Student: The target is a CRISPR-associated protein of the Cse2 family, from Methylocystaceae.

Its sequence is: MTQDSDHASAESFDRAGAAYLWWRDITGAEGGKTRGGRDRAALARLRRAAPQEAMTEEATLRLFRALRYRNPARLPRVATLATVLATIRKNNSKQKFARQIGRRNFSAEESAALKPARFRHLLDAGTDDELATAFRRAIAIVGDEANVRDVARCLLFFENEDVRRRLIFDYYAAGDDDAAQS

The starting minibinder is: HSSFSSSFSADLREKFWSLYQRYQAAMSGGSRSRGRRRRDDSEDSEDFEELEQAFLELLDEVLEALDDQ

In silico complex, binder last:
């Protein structure tokens, strides 16, 4: 048995929401309680860091605790999350992240902000470095504005098949009965 | 990089990597433990729990020290 207590806790605790609150506080966005210069310096370092470098940043360690993780094996993905969220300058809670970077509607094949080849690379990320790079690029393409909570959910649960299936569904706008017929 | 606290951070990074590597070794030894089933009963369980607790204590030490700066 190698399933840890962090796995069970994920089902009863809103980790994506906790990541949003951390982002709010470190950036000062949306009424967050920033620690001023210390947090501005931490953001600058996170924005430049690879996930491995971020694993021992104070801000990353605070995020690990805010997520209520206990298992140190979770820390590389938490570092990845910190480096990605640090690049989001404005929260966009109006749509899921994959909808924002994907097609405008199912029939608009060339409309995606993140081109399909890049999206496939994102899905195929095999290391935390690759994952951080892919998400940072996707966020930059949409102007550093993203759904913080949804980005966190996607990163923290990236290997979950339901999460991966929803990313694909949203990116291709497969559930939109759009008004393009009108 | 975090150079202004590097001597303090370097010590804590070394402790962190030591604990992290021990934890990963314990997880990899799980396949060896499967071959030696009696190790799963107490030693593997105690190793994981001890390593988690040590990691959480180190993390609290790091955060407390940084708050004092």

What is the site like?

Tutor: It is mostly helical, with a hydrophobic patch, including Met55, Leu61, Phe64, Pro72 and Leu75, alongside arginines and glutamates. Binder helices 1 and 3 face it. All structures and binding outcomes here are computed predictions, not measurements.

Student: What does the binder mutation p.Tyr20Glu do?

Tutor: Tyr20, in helix 1, rests against target Met55, Pro72 and Pro76. Replacing it is predicted to impair binding. No reliable pose emerges, probably because a carboxylate suits that nonpolar surface poorly.

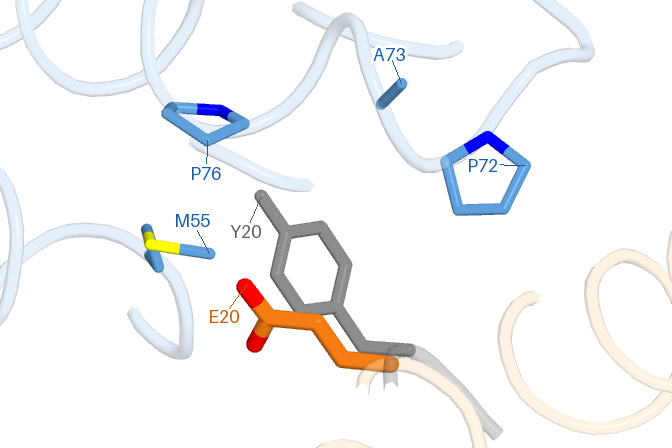
Mutation p.Tyr20Glu is overlaid on the parent pose, old side chain gray and new orange, with target Met55, Pro72 and Pro76 blue. Dashes in these pictures mark polar contacts in a single prediction; the description keeps to bonds found in a majority of the models.

Student: And p.Arg13Lys/p.Tyr23Met/p.Phe55Leu/p.Asp67Gln?

Tutor: Arg13 has no stable contact. Tyr23 hydrogen-bonds to target Asn71, Phe55 touches target Phe64, both meet target Pro72, and Asp67 forms a salt bridge with target Arg62. The variant ranks lower and cannot be placed confidently. Lost rings or lost charge pairing could be responsible.

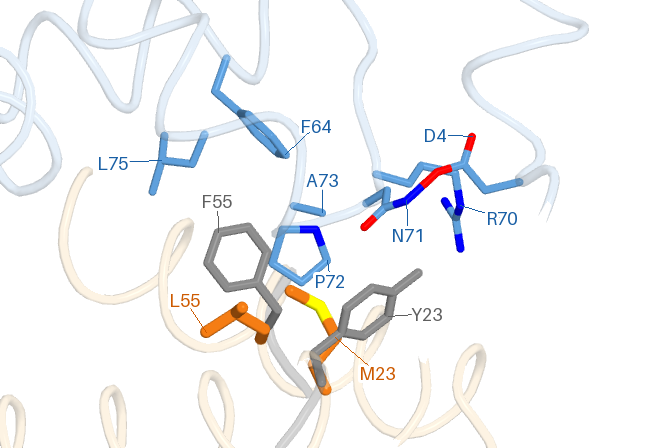
Mutations p.Tyr23Met/p.Phe55Leu are overlaid on the parent pose near target Phe64, Asn71 and Pro72.

Student: What about p.Phe48Gln?

Tutor: Phe48, in helix 3, makes no lasting target contact. The mutation is predicted to be harmless, but is not kept. Glutamine also stays unengaged, although binder Glu52 loses its salt bridge to target Arg70.

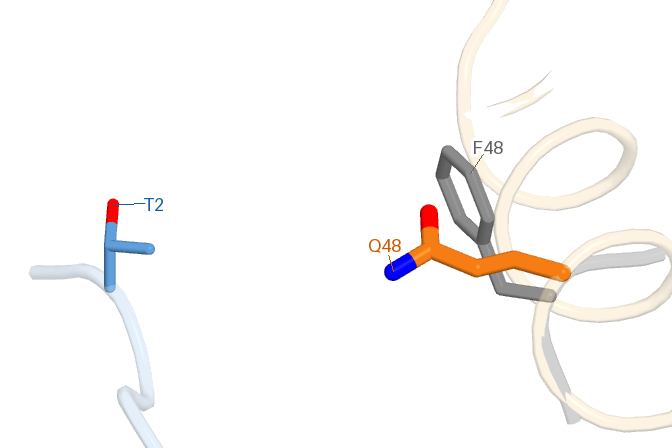
Mutation p.Phe48Gln appears with target Thr2.

Student: How does p.Leu56Asn fare?

Tutor: Leu56, in helix 3, leans on target Arg70. The modelled interaction gets stronger, making this the parent sequence. Asparagine keeps that packing and hydrogen-bonds to Arg70's backbone, while its own backbone bonds to target Arg65. Binder Gln53 also bonds to Arg70. A small amide seems suited to this polar edge.

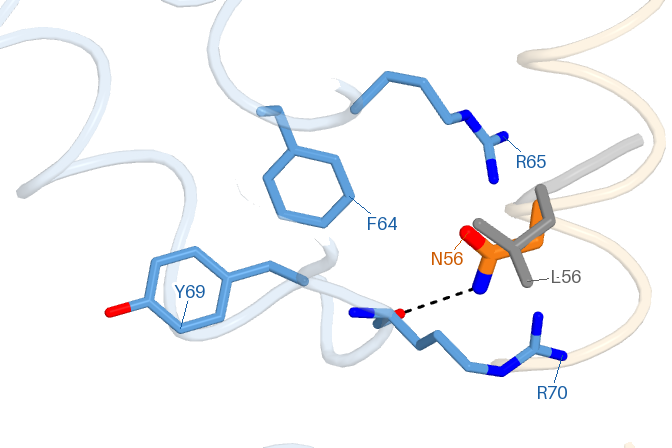
Mutation p.Leu56Asn is shown beside target Arg65 and Arg70.

Student: And p.Ser6Gly/p.Leu59Val?

Tutor: Ser6, in the N-terminal loop, has no steady partner; Leu59, in helix 3, touches target Leu61, Phe64 and Arg65. The pair is predicted to improve binding and is carried forward. Valine gives up Phe64, but binder Phe8 gains target Thr56 and Leu61, and binder Phe16 gains Met55, while binder Phe4 leaves Thr56. A smaller side chain or a more flexible loop may permit this repacking.

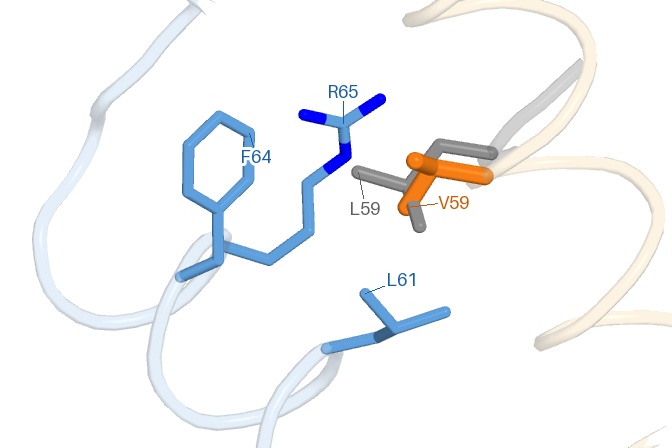
Mutation p.Leu59Val sits among target Leu61, Phe64 and Arg65.

Student: What happens with p.Ser7His/p.Trp17Tyr?

Tutor: Loop residue Ser7 touches target Glu57 and Glu58, while Trp17, in helix 1, covers target Gln52, Met55 and Thr56. This combination is predicted to weaken binding. Histidine meets target Arg45 and hydrogen-bonds to Glu57; tyrosine keeps Thr56 and bonds to Gln52's backbone. Binder positions 16 and 17 both lose Met55, which may outweigh the new bonds.

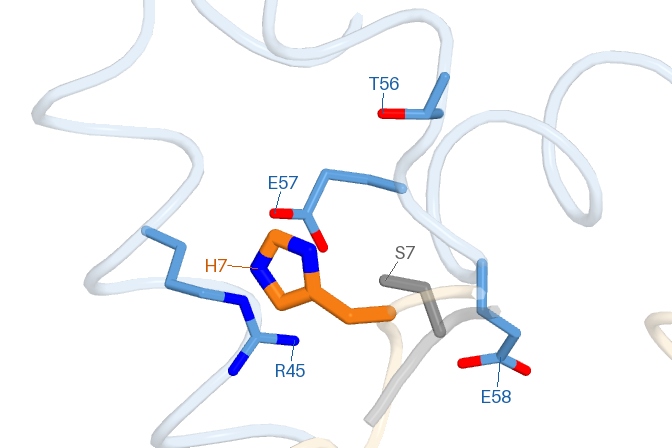
Mutation p.Ser7His is drawn with target Arg45, Glu57 and Glu58.

Student: And p.Phe8Leu/p.Asn56Trp?

Tutor: Phe8 lies against target Thr56 and Leu61, and Asn56 bonds to the backbone of target Arg70. The variant ranks far lower, with no dependable pose. Tryptophan may be too bulky for asparagine's niche, though this pair cannot separate the effects.

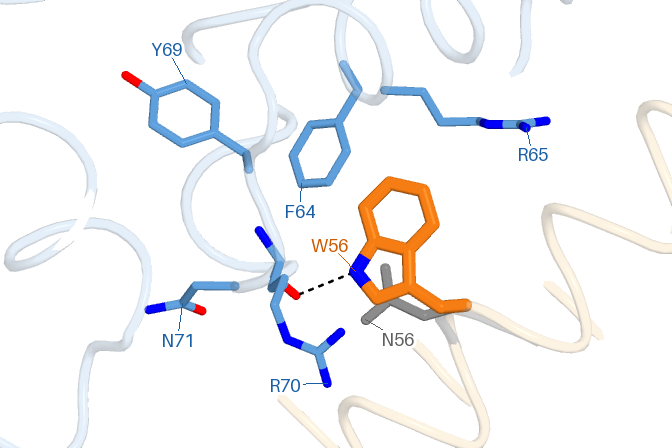
Mutation p.Asn56Trp appears near target Arg65, Tyr69 and Arg70.

Student: What does p.Phe16Gln do?

Tutor: Phe16, in helix 1, nestles against target Met55, Thr56 and Leu75. The mutation is predicted to be harmful. Glutamine bonds to Met55's backbone and touches Thr56 and Leu61, but loses Leu75, and binder Phe8 loses its packing too. A hydrogen bond apparently cannot replace the ring's hydrophobic coverage.

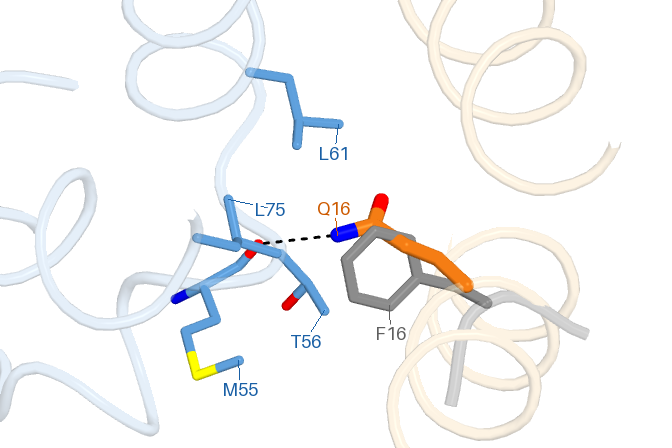
Mutation p.Phe16Gln is shown with target Met55, Thr56, Leu61 and Leu75.

Student: How about p.Phe16Thr/p.Tyr20Lys?

Tutor: Both rings touch target Met55, with Phe16 also reaching Thr56 and Leu75, and Tyr20 reaching Pro72 and Pro76. The modelled interaction gets much weaker. Threonine only grazes Leu75, lysine retains just Met55, and binder Phe8 and Trp17 lose contacts. Removing both rings probably undermines the hydrophobic centre.

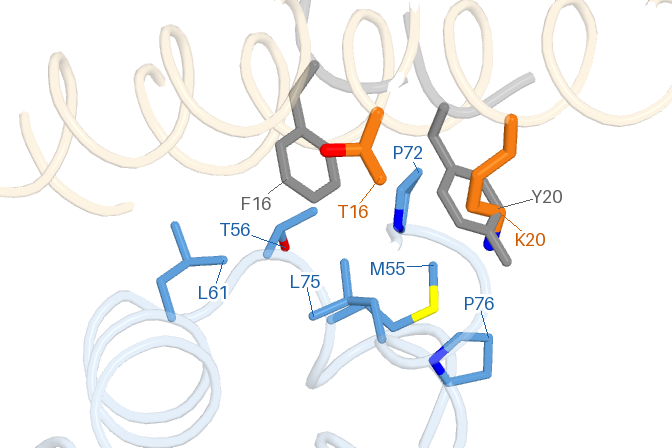
Mutations p.Phe16Thr/p.Tyr20Lys appear with target Met55, Pro72, Leu75 and Pro76.

Student: And p.Glu52Asp/p.Phe55Asp/p.Leu63Ile/p.Gln69His?

Tutor: Along helix 3, Glu52 touches target Arg70, Phe55 meets target Phe64, Pro72 and Leu75, and Leu63 meets target Leu61 and Arg62. Terminal Gln69 brushes target Arg38. Together the mutations are predicted to impair binding. The binder sits differently, with isoleucine against target Arg65 and the other new residues disengaged. Putting a charge in Phe55's nonpolar spot is a plausible cause.

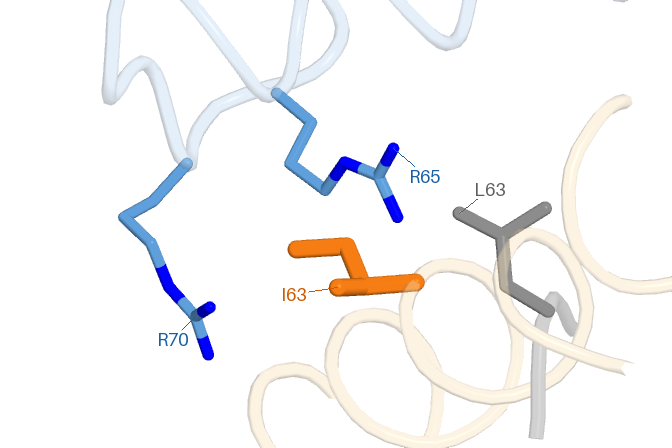
Mutation p.Leu63Ile is shown near target Arg65 and Arg70, with the parent overlaid on the new pose.

Student: What of p.Phe4Pro/p.Ser5Asn/p.Ser7Gln/p.Leu66Met?

Tutor: Phe4 and Ser5 lack stable contacts, and Ser7 touches target Glu57 and Glu58. Leu66, in helix 3, meets Glu58 and bonds through its backbone to target Arg38. This variant ranks higher and becomes the parent sequence. The backbones of Pro4 and Asn5 hydrogen-bond to target Arg38 and Arg45 respectively, Gln7 rests on Arg45, and methionine preserves leucine's contacts. The loop may now fit these arginines better, though no mutation earns individual credit.

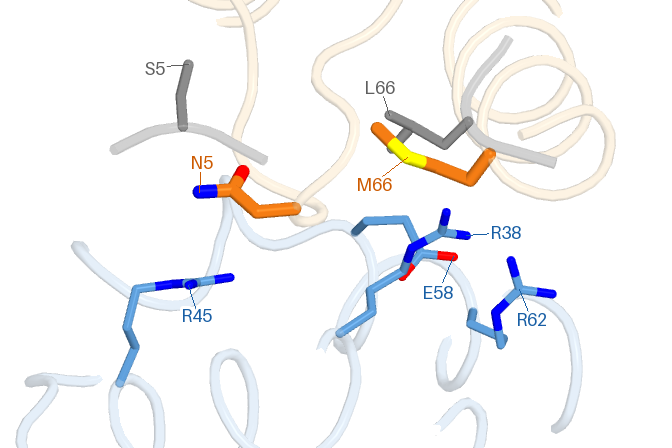
Mutations p.Ser5Asn/p.Leu66Met are drawn with target Arg38, Arg45 and Glu58.

Student: And p.Glu46Ala?

Tutor: Glu46, in helix 3, has no regular target partner. Predicted binding is essentially unchanged, so the parent sequence stays. Alanine has no partner either, which likely explains the indifference.

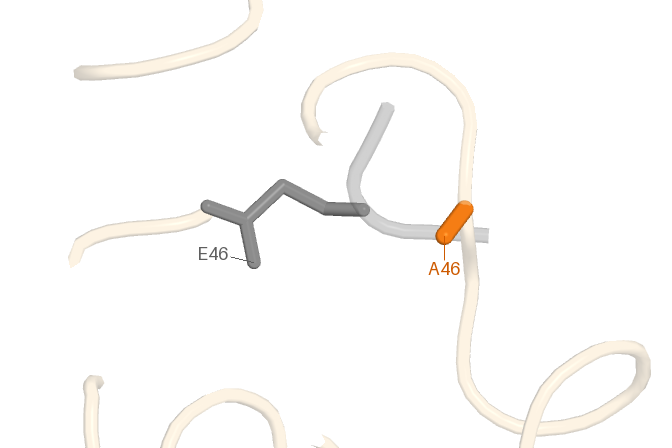
Mutation p.Glu46Ala is shown with the parent overlaid on the new pose and no target residue nearby.

Student: What about p.Gln7Ala/p.Phe16Arg/p.Asn56Leu/p.Met66Val?

Tutor: Gln7 touches target Arg45, and Phe16 covers target Met55, Thr56 and Leu75. Asn56 bonds to target Arg65 and Arg70, and Met66 contacts target Arg38 and Glu58. The set is predicted to weaken binding greatly. The pose shifts, and the new arginine bonds to Thr56 and pairs with target Glu57, abandoning Met55 and Leu75. Leucine packs without asparagine's hydrogen bonds, alanine disengages, and valine keeps methionine's partners. The new salt bridge seemingly cannot offset those losses.

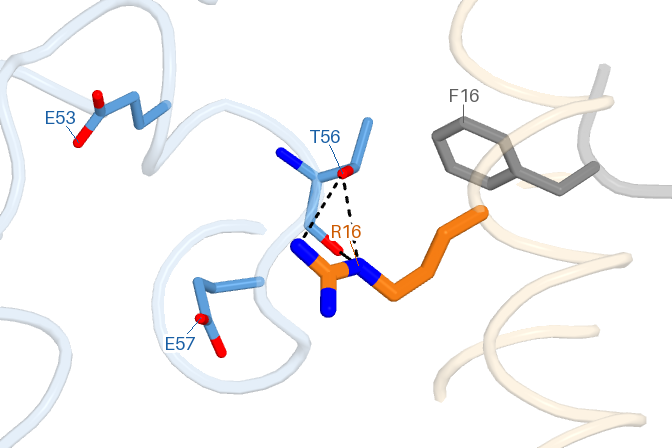
Mutation p.Phe16Arg appears near target Thr56 and Glu57, with the parent overlaid on the new pose.

Student: How does p.Phe8Leu/p.Met66Ala fare?

Tutor: Phe8 touches target Thr56, Glu57 and Leu61, while Met66 contacts target Arg38 and Glu58. The pair is predicted to be helpful and joins the parent sequence. Leucine keeps only Thr56 and alanine only Glu58, so the contacts do not explain the gain. Leucine's acceptability here does suggest that tryptophan is the problem in p.Phe8Leu/p.Asn56Trp.

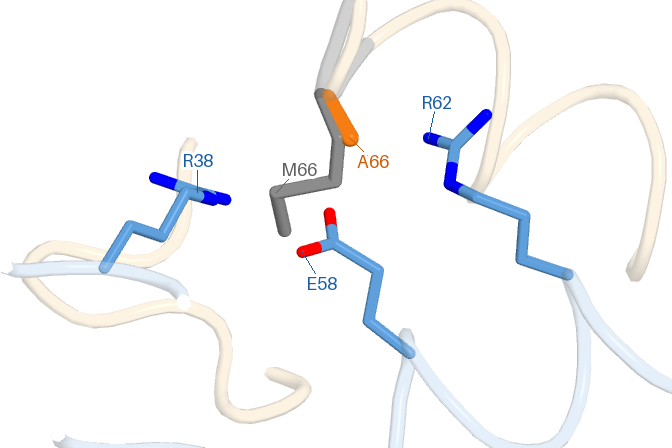
Mutation p.Met66Ala is shown with target Arg38, Glu58 and Arg62.

Student: And p.Tyr23Phe/p.Asp47Glu?

Tutor: Tyr23, in helix 1, hydrogen-bonds to target Asn71 and touches Pro72; Asp47, in helix 3, has no steady contact. The variant ranks about level and is not adopted. Phenylalanine loses the bond but lies against target Pro72 and Ala73, perhaps an even trade. Glutamate remains unengaged.

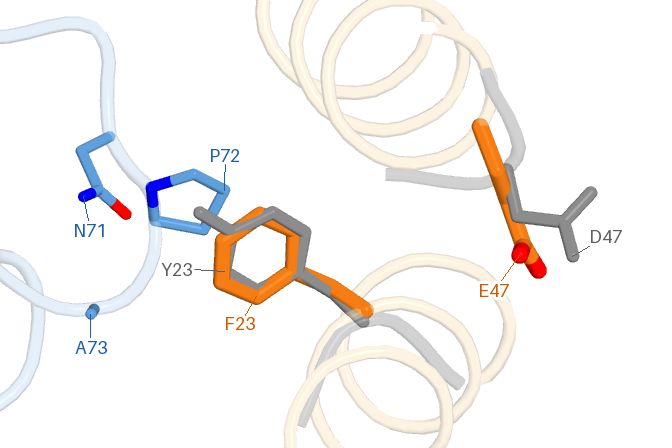
Mutations p.Tyr23Phe/p.Asp47Glu appear with target Asn71, Pro72 and Ala73.

Student: Which design ranks highest overall?

Tutor: The one carrying p.Phe4Pro/p.Ser5Asn/p.Ser6Gly/p.Ser7Gln/p.Phe8Leu/p.Leu56Asn/p.Leu59Val/p.Leu66Ala. It ranks far above the start, with a confidently predicted interface.

Its sequence is: HSSPNGQLSADLREKFWSLYQRYQAAMSGGSRSRGRRRRDDSEDSEDFEELEQAFNELVDEVLEAADDQ

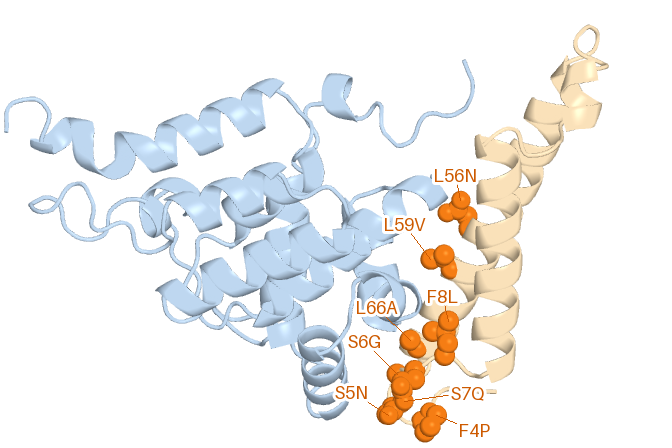
The whole complex shows the target pale blue, the binder pale orange and side chains that differ from the start as orange spheres.

Student: So what does this target want from a binder?

Tutor: The predictions favor aromatic residues at binder positions 16, 17, 20 and 55, covering the target's patch around Met55, Phe64, Pro72 and Leu75. Single mutations support this for Phe16 and Tyr20; the evidence for Trp17 and Phe55 comes from combinations. The hydroxyl of binder Tyr23 appears dispensable.

At the polar edge, they favor asparagine at binder position 56, bonding to target Arg65 and Arg70. The best model also has compact Val59 and Ala66, Leu63 against target Leu61, a loop reaching target Arg45, and Asp60 and Asp67 paired with target Arg65 and Arg62. The predictions argue against polar or charged replacements for the central rings, even ones that add hydrogen bonds or salt bridges, and probably against bulky hydrophobic residues at position 56.